The starting design is a 119-residue nanobody that sits against a largely helical face of its target, a bacterial DM2 domain-containing protein, using all three CDR loops and a little of its framework.

Target: MAKSTNALQQPMNLSPELSAVTGKSTMTRAEVVSAMWDYIKKHDLQNPENKREIMSDGLLKPVFGKDKVTMFEMNKLISPHMTKA

Starting nanobody: QLQLQESGPGLVKPSETLSLTCTVSGGSVNNAFYAWGWIRQPPGKGLEWIGHIFHAGFTDYEPSLENRVTISVDTSKNQFSLKLSSVTAADTAVYYCARTDLATEGEHRGQGTLVTVSS

In silico complex, binder last:
Amino acid sequence: MAKSTNALQQPMNLSPELSAVTGKSTMTRAEVVSAMWDYIKKHDLQNPENKREIMSDGLLKPVFGKDKVTMFEMNKLISPHMTKA
Amino acid sequence: QLQLQESGPGLVKPSETLSLTCTVSGGSVNNAFYAWGWIRQPPGKGLEWIGHIFHAGFTDYEPSLENRVTISVDTSKNQFSLKLSSVTAADTAVYYCARTDLATEGEHRGQGTLVTVSS
């Protein structure tokens, strides 16, 4: 996998679980990450008692595999849900 | 190449607000893969994390500072900022702005700027 910023712009096929969150089956990695942040904001999923935490709802749980994840670990957890298109 | 440059007053009076700006060049603050943060080092002590701002405006602050800290982004100027209210001498430190890569947790830190809180 290229280690440049160009790798972030390559189209990726999304798992069914990630597609359910983003609404699309093919996206660049940059678009997926931006869509995840937008989803978290739209659904008020930041933990008010620990603001670095995202609380998984019914759609995020299959993607994250956890009930709570930190904002630092989100990108690591979504990576297995993407493969090069 | 990425550069982070802190700016702001080096002397702040007790009870007032410390205000710093970090100017980013060679990269964009509007990038969902990075968090933008502030760290400080009081004299003779280790580094203390202050907080981060993430994409879409989410913030996460050190709990002991949370009621006094605001971190914000100005995408039009490619800058992010720190406001720390109601300062005391305990807030005297070298302040660093930083970019954290959310995939690797790698950090790129500015050179730092000393802020002294004194009457």

Residues are numbered sequentially along each chain, not by an antibody scheme. Every structure and every effect on binding described here is computed rather than measured.

In CDR1, binder A32 and F33 lie along the helix around target V33. In CDR2, F54, H55 and F58 gather around target W37, while H52 joins T100 and L102 of CDR3 at target F72. Binder D60, E66 and E105 form salt bridges with target R52, K51 and K76, respectively. Each mutant is compared with the parent sequence, meaning the best design up to that point.

The first mutant combines H55Y, A56K and F58S in CDR2. In the parent, H55 rests on target W37, A56 makes a backbone hydrogen bond to target K41, and F58 nestles among target W37, I40, K41, Q46 and M71. According to the prediction, this mutant binds worse. It has no reliable pose, so contacts cannot tell us which substitution is responsible.

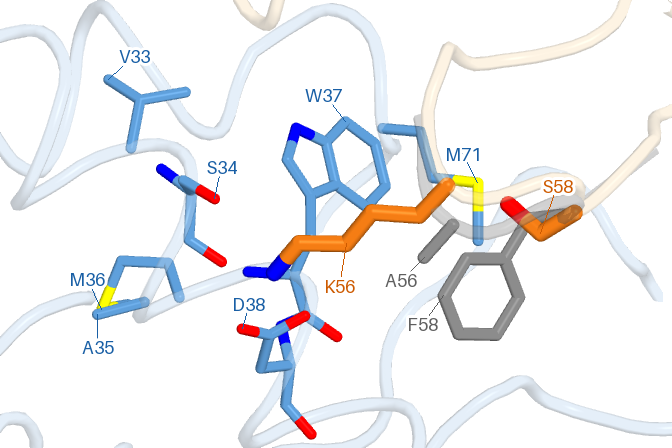
F58S and A56K are laid onto the parent's pose near target W37, D38 and M71, with old side chains gray, new ones orange and target residues blue. Throughout, dashed lines are the polar contacts of just the one model drawn; a bond that most other predictions lack is treated as absent in the text.

A103H alters a CDR3 alanine that only grazes target N75 and K76. As far as predicted binding goes, it is about neutral, and the alanine stays. The histidine brushes the same residues and target S79, apparently too lightly to matter.

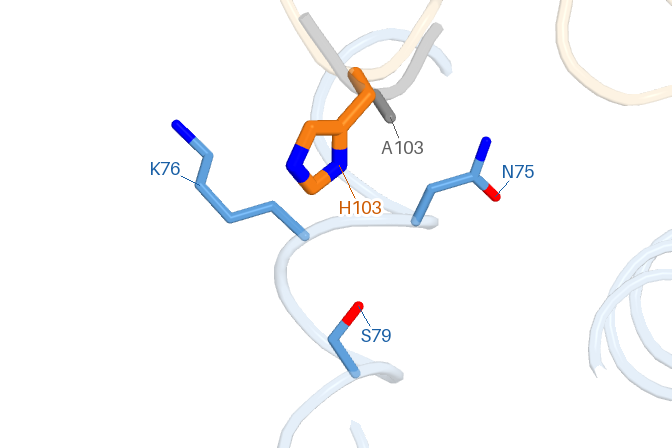
A103H is shown beside target N75, K76 and S79.

Consider A32V with A56K. Binder A32 lies against target V33 and S34 with a backbone hydrogen bond to W37, and binder A56 has its backbone bond to target K41. Modelled affinity is raised, and both substitutions enter the parent sequence. V32 sits on target A30 and V33. K56 keeps the backbone bond, leans on target W37 and forms a salt bridge with D38, although binder D60 slips off target K51. Extra nonpolar surface and the new charge pair could each help, but this mutant does not separate them.

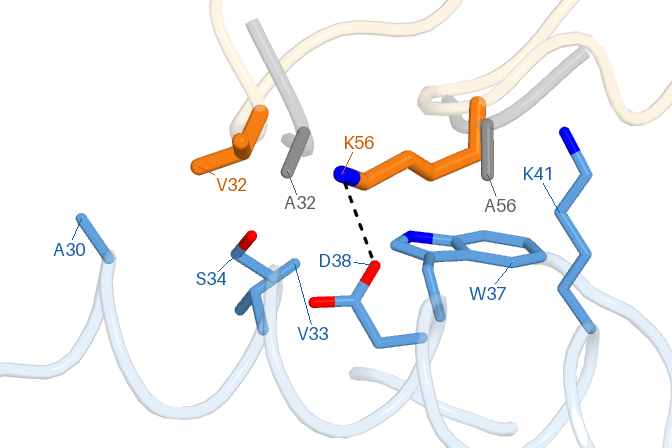
A32V and A56K appear with target A30, V33, S34, W37, D38 and K41.

F58S alone removes the ring lodged among target W37, I40, K41, Q46 and M71. Introduced into the parent sequence, it is predicted to loosen binding greatly. No dependable pose emerges, presumably because a small polar serine cannot fill this largely nonpolar site.

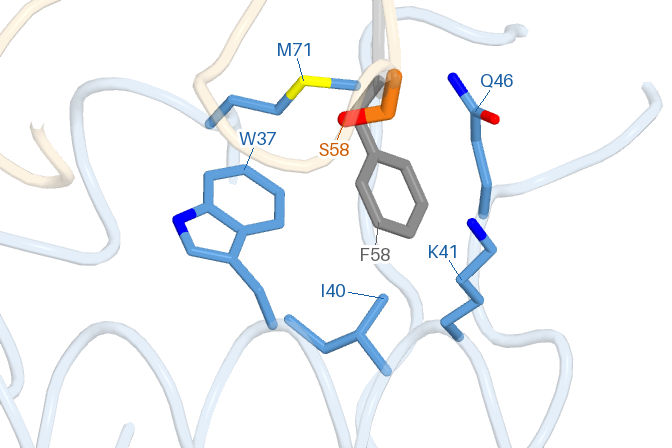
F58S is laid onto the parent's pose among target W37, I40, K41, Q46 and M71.

Mutant H55F replaces a CDR2 histidine touching target S34 and W37. Its computed affinity is similar to the parent's, and H55 is retained. Phenylalanine meets the same residues, which suggests that either flat ring serves here.

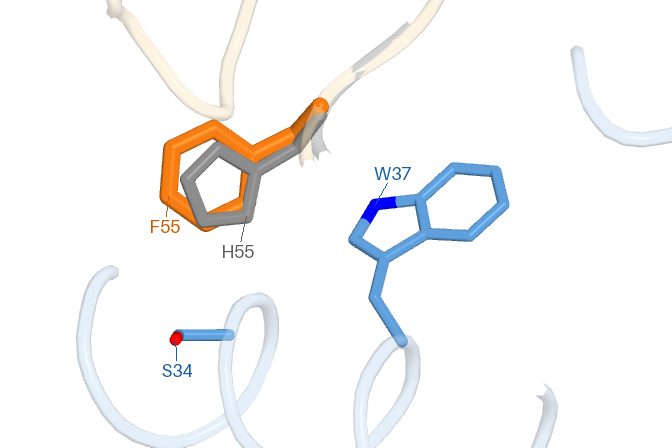
H55F is drawn next to target S34 and W37.

H52L changes the other CDR2 histidine, which lies against target F72. The prediction has this mutant binding better, and it becomes the parent sequence. L52 still meets target F72, and binder E105 now does too, while framework W49 loses contact with target R52. A wholly nonpolar side chain probably suits the phenyl ring better than histidine, whose nitrogens prefer water or hydrogen-bond partners.

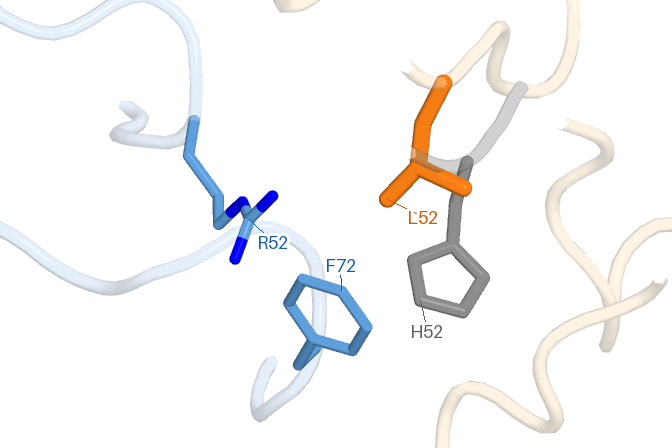
H52L is shown with target R52 and F72.

The next mutant pairs T59S in CDR2 with L102F in CDR3. T59 makes a backbone hydrogen bond to target Q46, and L102 rests on target F72. For predicted binding, the pair is detrimental. F102 spreads across target W37, F72 and N75, but S59 only skims target Q46 and K51. Binder W49 regains target R52, while V32 and K56 draw away from target S34 and W37, respectively. The lost hydrogen bond or crowding by the larger ring could be responsible, and neither substitution is kept.

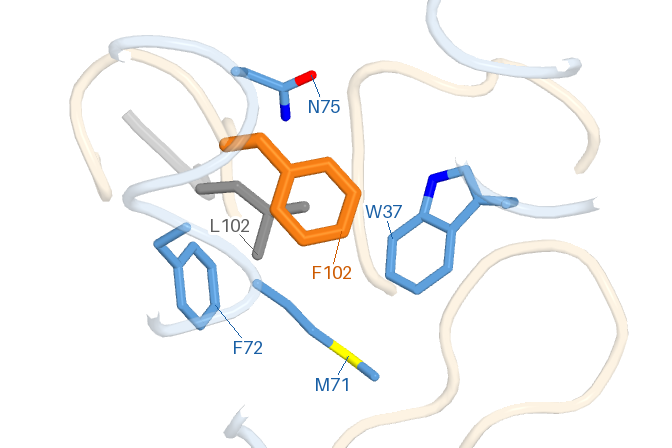
L102F appears among target W37, M71, F72 and N75.

Now take A103E, at an alanine with no consistent target contact in this parent. Expected affinity rises, and E103 is carried forward. The glutamate lies against target K3 and forms a salt bridge with target R29. Since histidine made little difference here in an earlier parent, the benefit probably comes from placing negative charge near these basic residues.

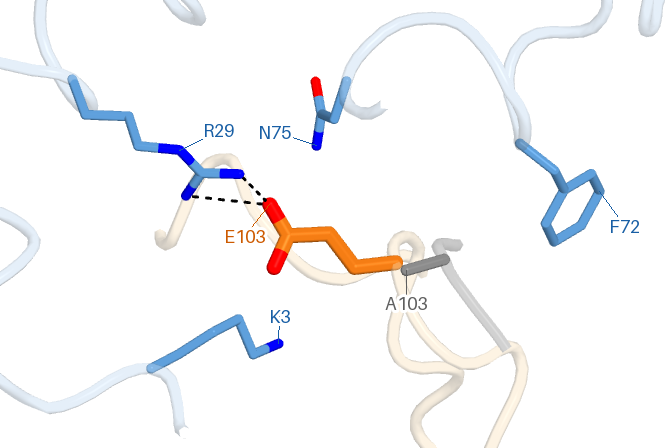
A103E is drawn with target K3, R29, F72 and N75.

N31S, K56R and F58S come together. N31 in CDR1 has no regular partner, K56 bonds with target D38 and K41, and F58 occupies its site beside target W37. Built into the parent sequence, they sharply weaken modelled binding. The pose is uncertain. F58S was very costly by itself and could explain the result, so we learn little about the other two.

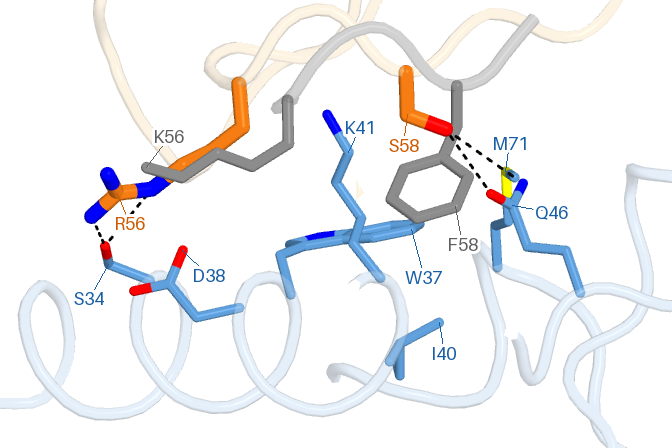
K56R and F58S are shown near target W37, D38, I40, K41, Q46 and M71.

Mutant K56Y replaces the lysine that pairs with target D38 and makes a backbone bond to target K41. Its predicted affinity is far lower than the parent's. The tyrosine lies against target W37, D38 and K41, but both polar links are gone. Added surface contact seems a poor exchange for a positive charge facing an aspartate.

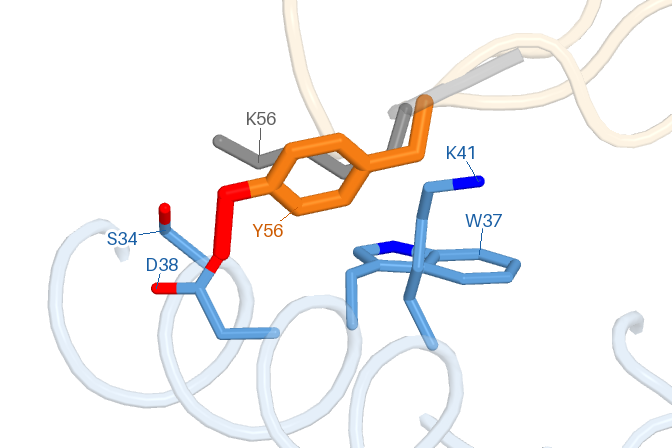
K56Y appears beside target S34, W37, D38 and K41.

L102K puts a lysine where leucine meets target F72. By the prediction, this mutant binds far worse. K102 still reaches that ring, but binder E105 leaves it, and V32 loses target S34. The likely cost is bringing a charged group, with no acidic partner, onto a nonpolar patch.

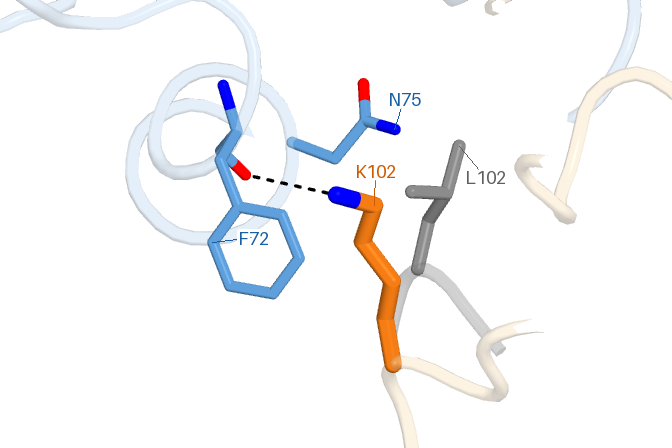
L102K is shown near target F72 and N75, with the old binder laid onto the new pose.

F58N substitutes an amide for the ring between target W37, I40, K41, Q46 and M71. In terms of computed binding, it is severely detrimental. As with serine, no trustworthy pose results, and asparagine is probably too small and too polar for the site.

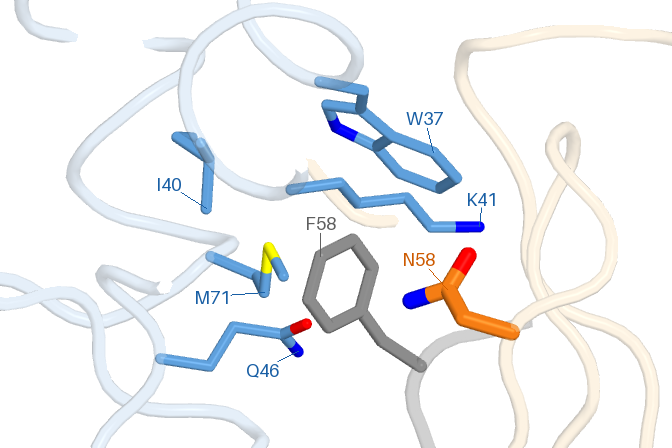
F58N is drawn among target W37, I40, K41, Q46 and M71.

Consider F58S again, removing the same ring contacts from a parent that now carries L52 and E103. Predicted affinity is greatly lowered. The binder cannot be placed with confidence, so the gains elsewhere apparently do not compensate for the ring.

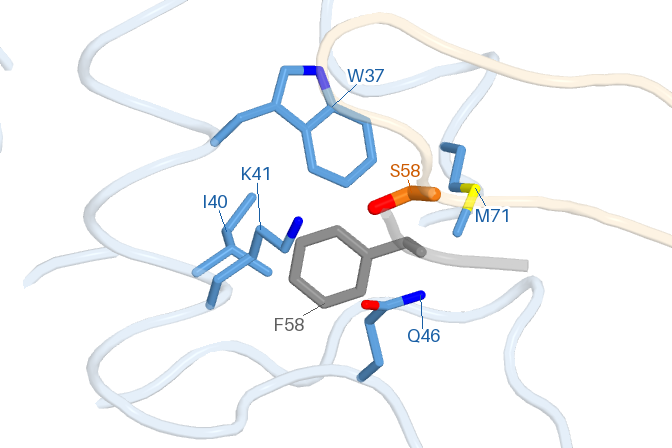
F58S appears with target W37, I40, K41, Q46 and M71.

F58H offers that same cluster of target residues a different aromatic ring. Placed in the parent sequence, it is expected to loosen binding greatly. H58 does adopt a pose, touching target W37, I40, K41 and M71 but not Q46. Aromaticity alone seems insufficient, and the site probably needs phenylalanine's size and hydrophobicity.

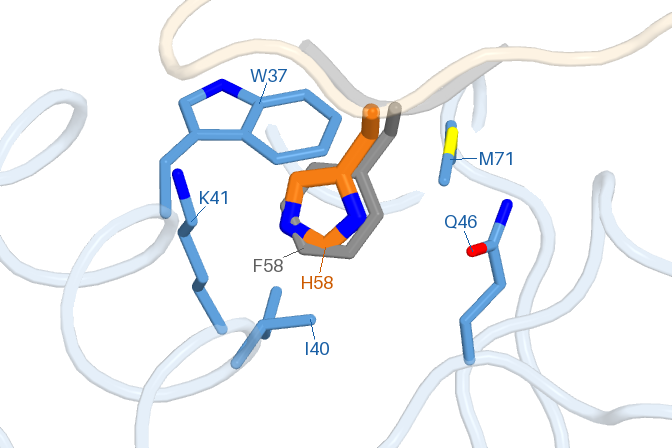
F58H is shown against target W37, I40, K41, Q46 and M71.

Mutant D101L changes a CDR3 aspartate that forms a salt bridge with target K3. Its modelled affinity is lower than the parent's. The leucine finds no lasting partner, so a charge pair appears to be lost with nothing in return.

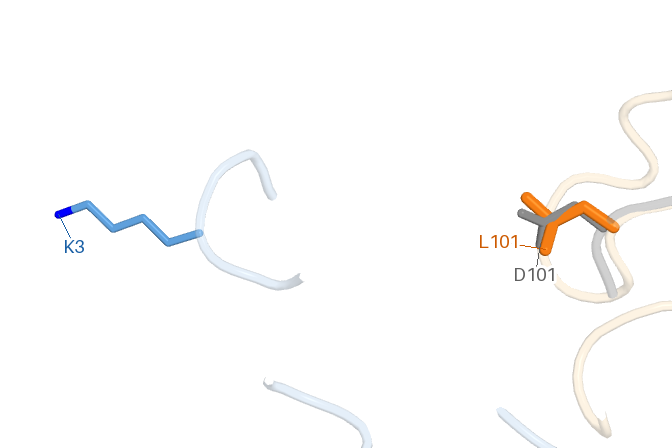
D101L is drawn with target K3.

Y34T, T59E and E105R alter one residue in each CDR. Y34 grazes target K3, T59 has its backbone bond to target Q46, and E105 lies on target F72. According to the prediction, this mutant binds far worse. T34 makes no stable contact, E59 merely brushes target Q46 and K51, and R105 stays on target F72. The lost hydrogen bond may contribute, as may positive charge near target K76, but the effects cannot be separated.

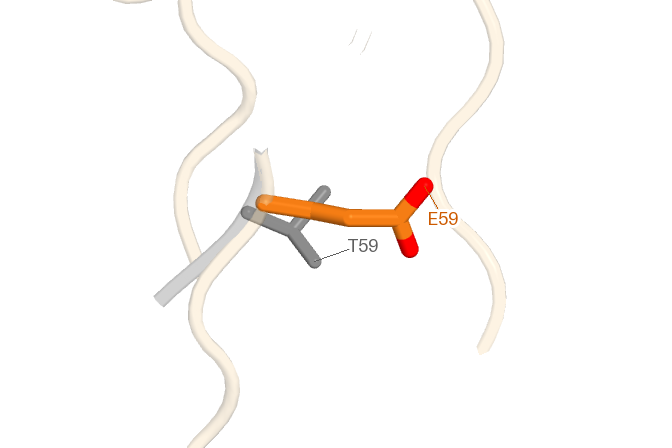
T59E is shown with no target residue close enough to be drawn.

Another mutant combines L52I, D60T and E105D. Binder L52 and E105 both touch target F72, while D60 in CDR2 lies against target R52 and forms a salt bridge with it. For predicted binding, the combination is strongly beneficial, and all three join the parent sequence. I52 remains on target F72. T60 gives up the salt bridge but contacts target K51, R52 and F72, and D105 pairs with target K76. The branched side chains may enclose the phenyl ring more snugly while the shorter acid suits the lysine, though no single substitution can be credited.

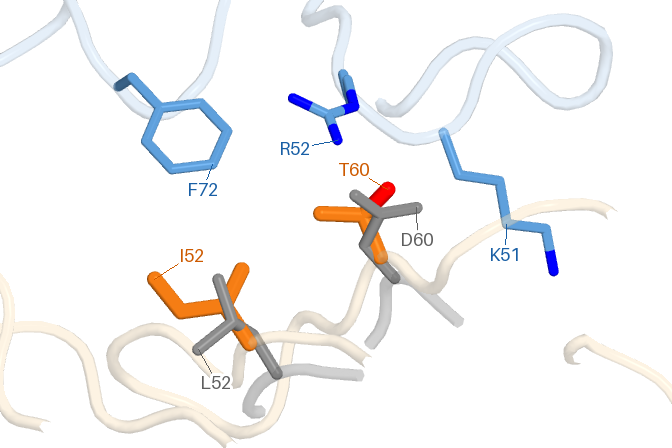
D60T and L52I appear with target K51, R52 and F72.

Now consider F54W, which enlarges a CDR2 ring in contact with target W37, M71 and F72. Computed affinity falls steeply. W54 keeps target W37 and M71 but loses F72. Binder I52 shifts from target F72 to M71, K56 loses target W37, and F58 loses target M71, although H55 gains a hydrogen bond to target S34. The indole seems too bulky to fit without displacing its neighbours.

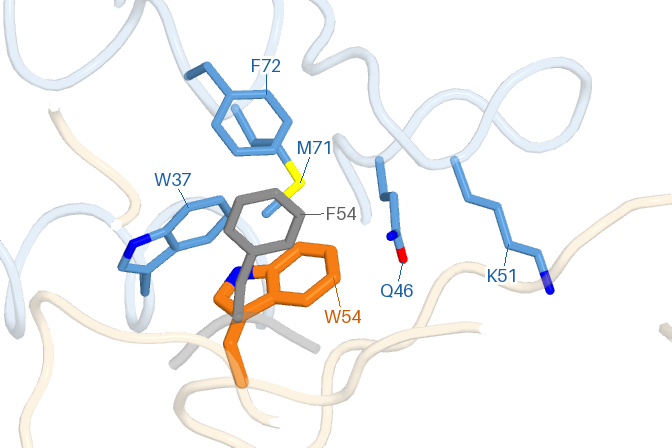
F54W is drawn among target W37, Q46, K51, M71 and F72.

F58S is also made in this parent, where the ring still meets target W37, I40, K41, Q46 and M71. The substitution is predicted to weaken binding greatly. Again there is no convincing pose, consistent with this ring anchoring the interface in every background tried.

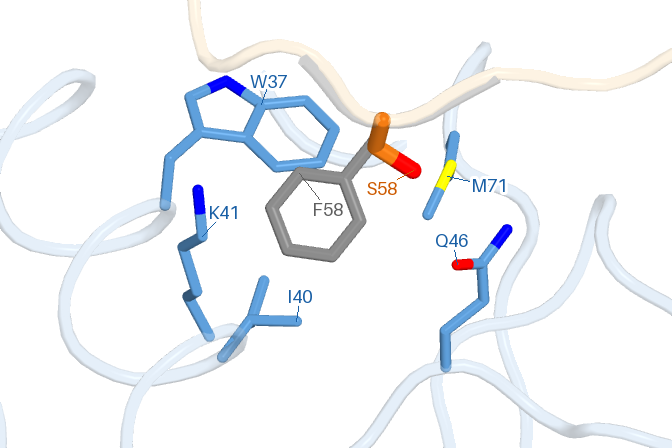
F58S is laid onto the parent's pose beside target W37, I40, K41, Q46 and M71.

The best design of the series carries A32V, H52I, A56K, D60T, A103E and E105D. It is predicted to bind far better than the start, with a confidently modelled interface.

Final nanobody: QLQLQESGPGLVKPSETLSLTCTVSGGSVNNVFYAWGWIRQPPGKGLEWIGIIFHKGFTTYEPSLENRVTISVDTSKNQFSLKLSSVTAADTAVYYCARTDLETDGEHRGQGTLVTVSS

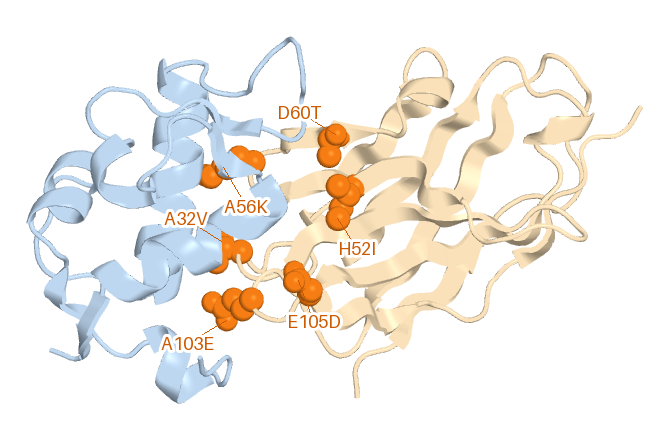
The whole final complex is shown with the target pale blue, the binder pale orange and the side chains that differ from the start as orange spheres.

Against this target, the predictions favor a closely fitted nonpolar core over target W37, M71 and F72. Binder positions 54 and 58 do best with phenylalanine, position 52 with leucine or isoleucine, and position 102 with leucine. In the best design, T60 also borders target F72, and V32 and F33 cover target A30 and V33, though none of these three is tested alone. Binder position 55 accepts histidine or phenylalanine.

Around that core, the predictions favor complementary charges: lysine at binder position 56 for target D38, acids at binder 101 and 103 for target K3 and R29, and, less certainly, aspartate at binder 105 for target K76. Binder T59 is probably worth keeping, since both mutants that alter it lose its backbone hydrogen bond. The binder changes they disfavor are a smaller or polar residue at 58, tryptophan at 54, tyrosine at 56, leucine at 101 and lysine at 102.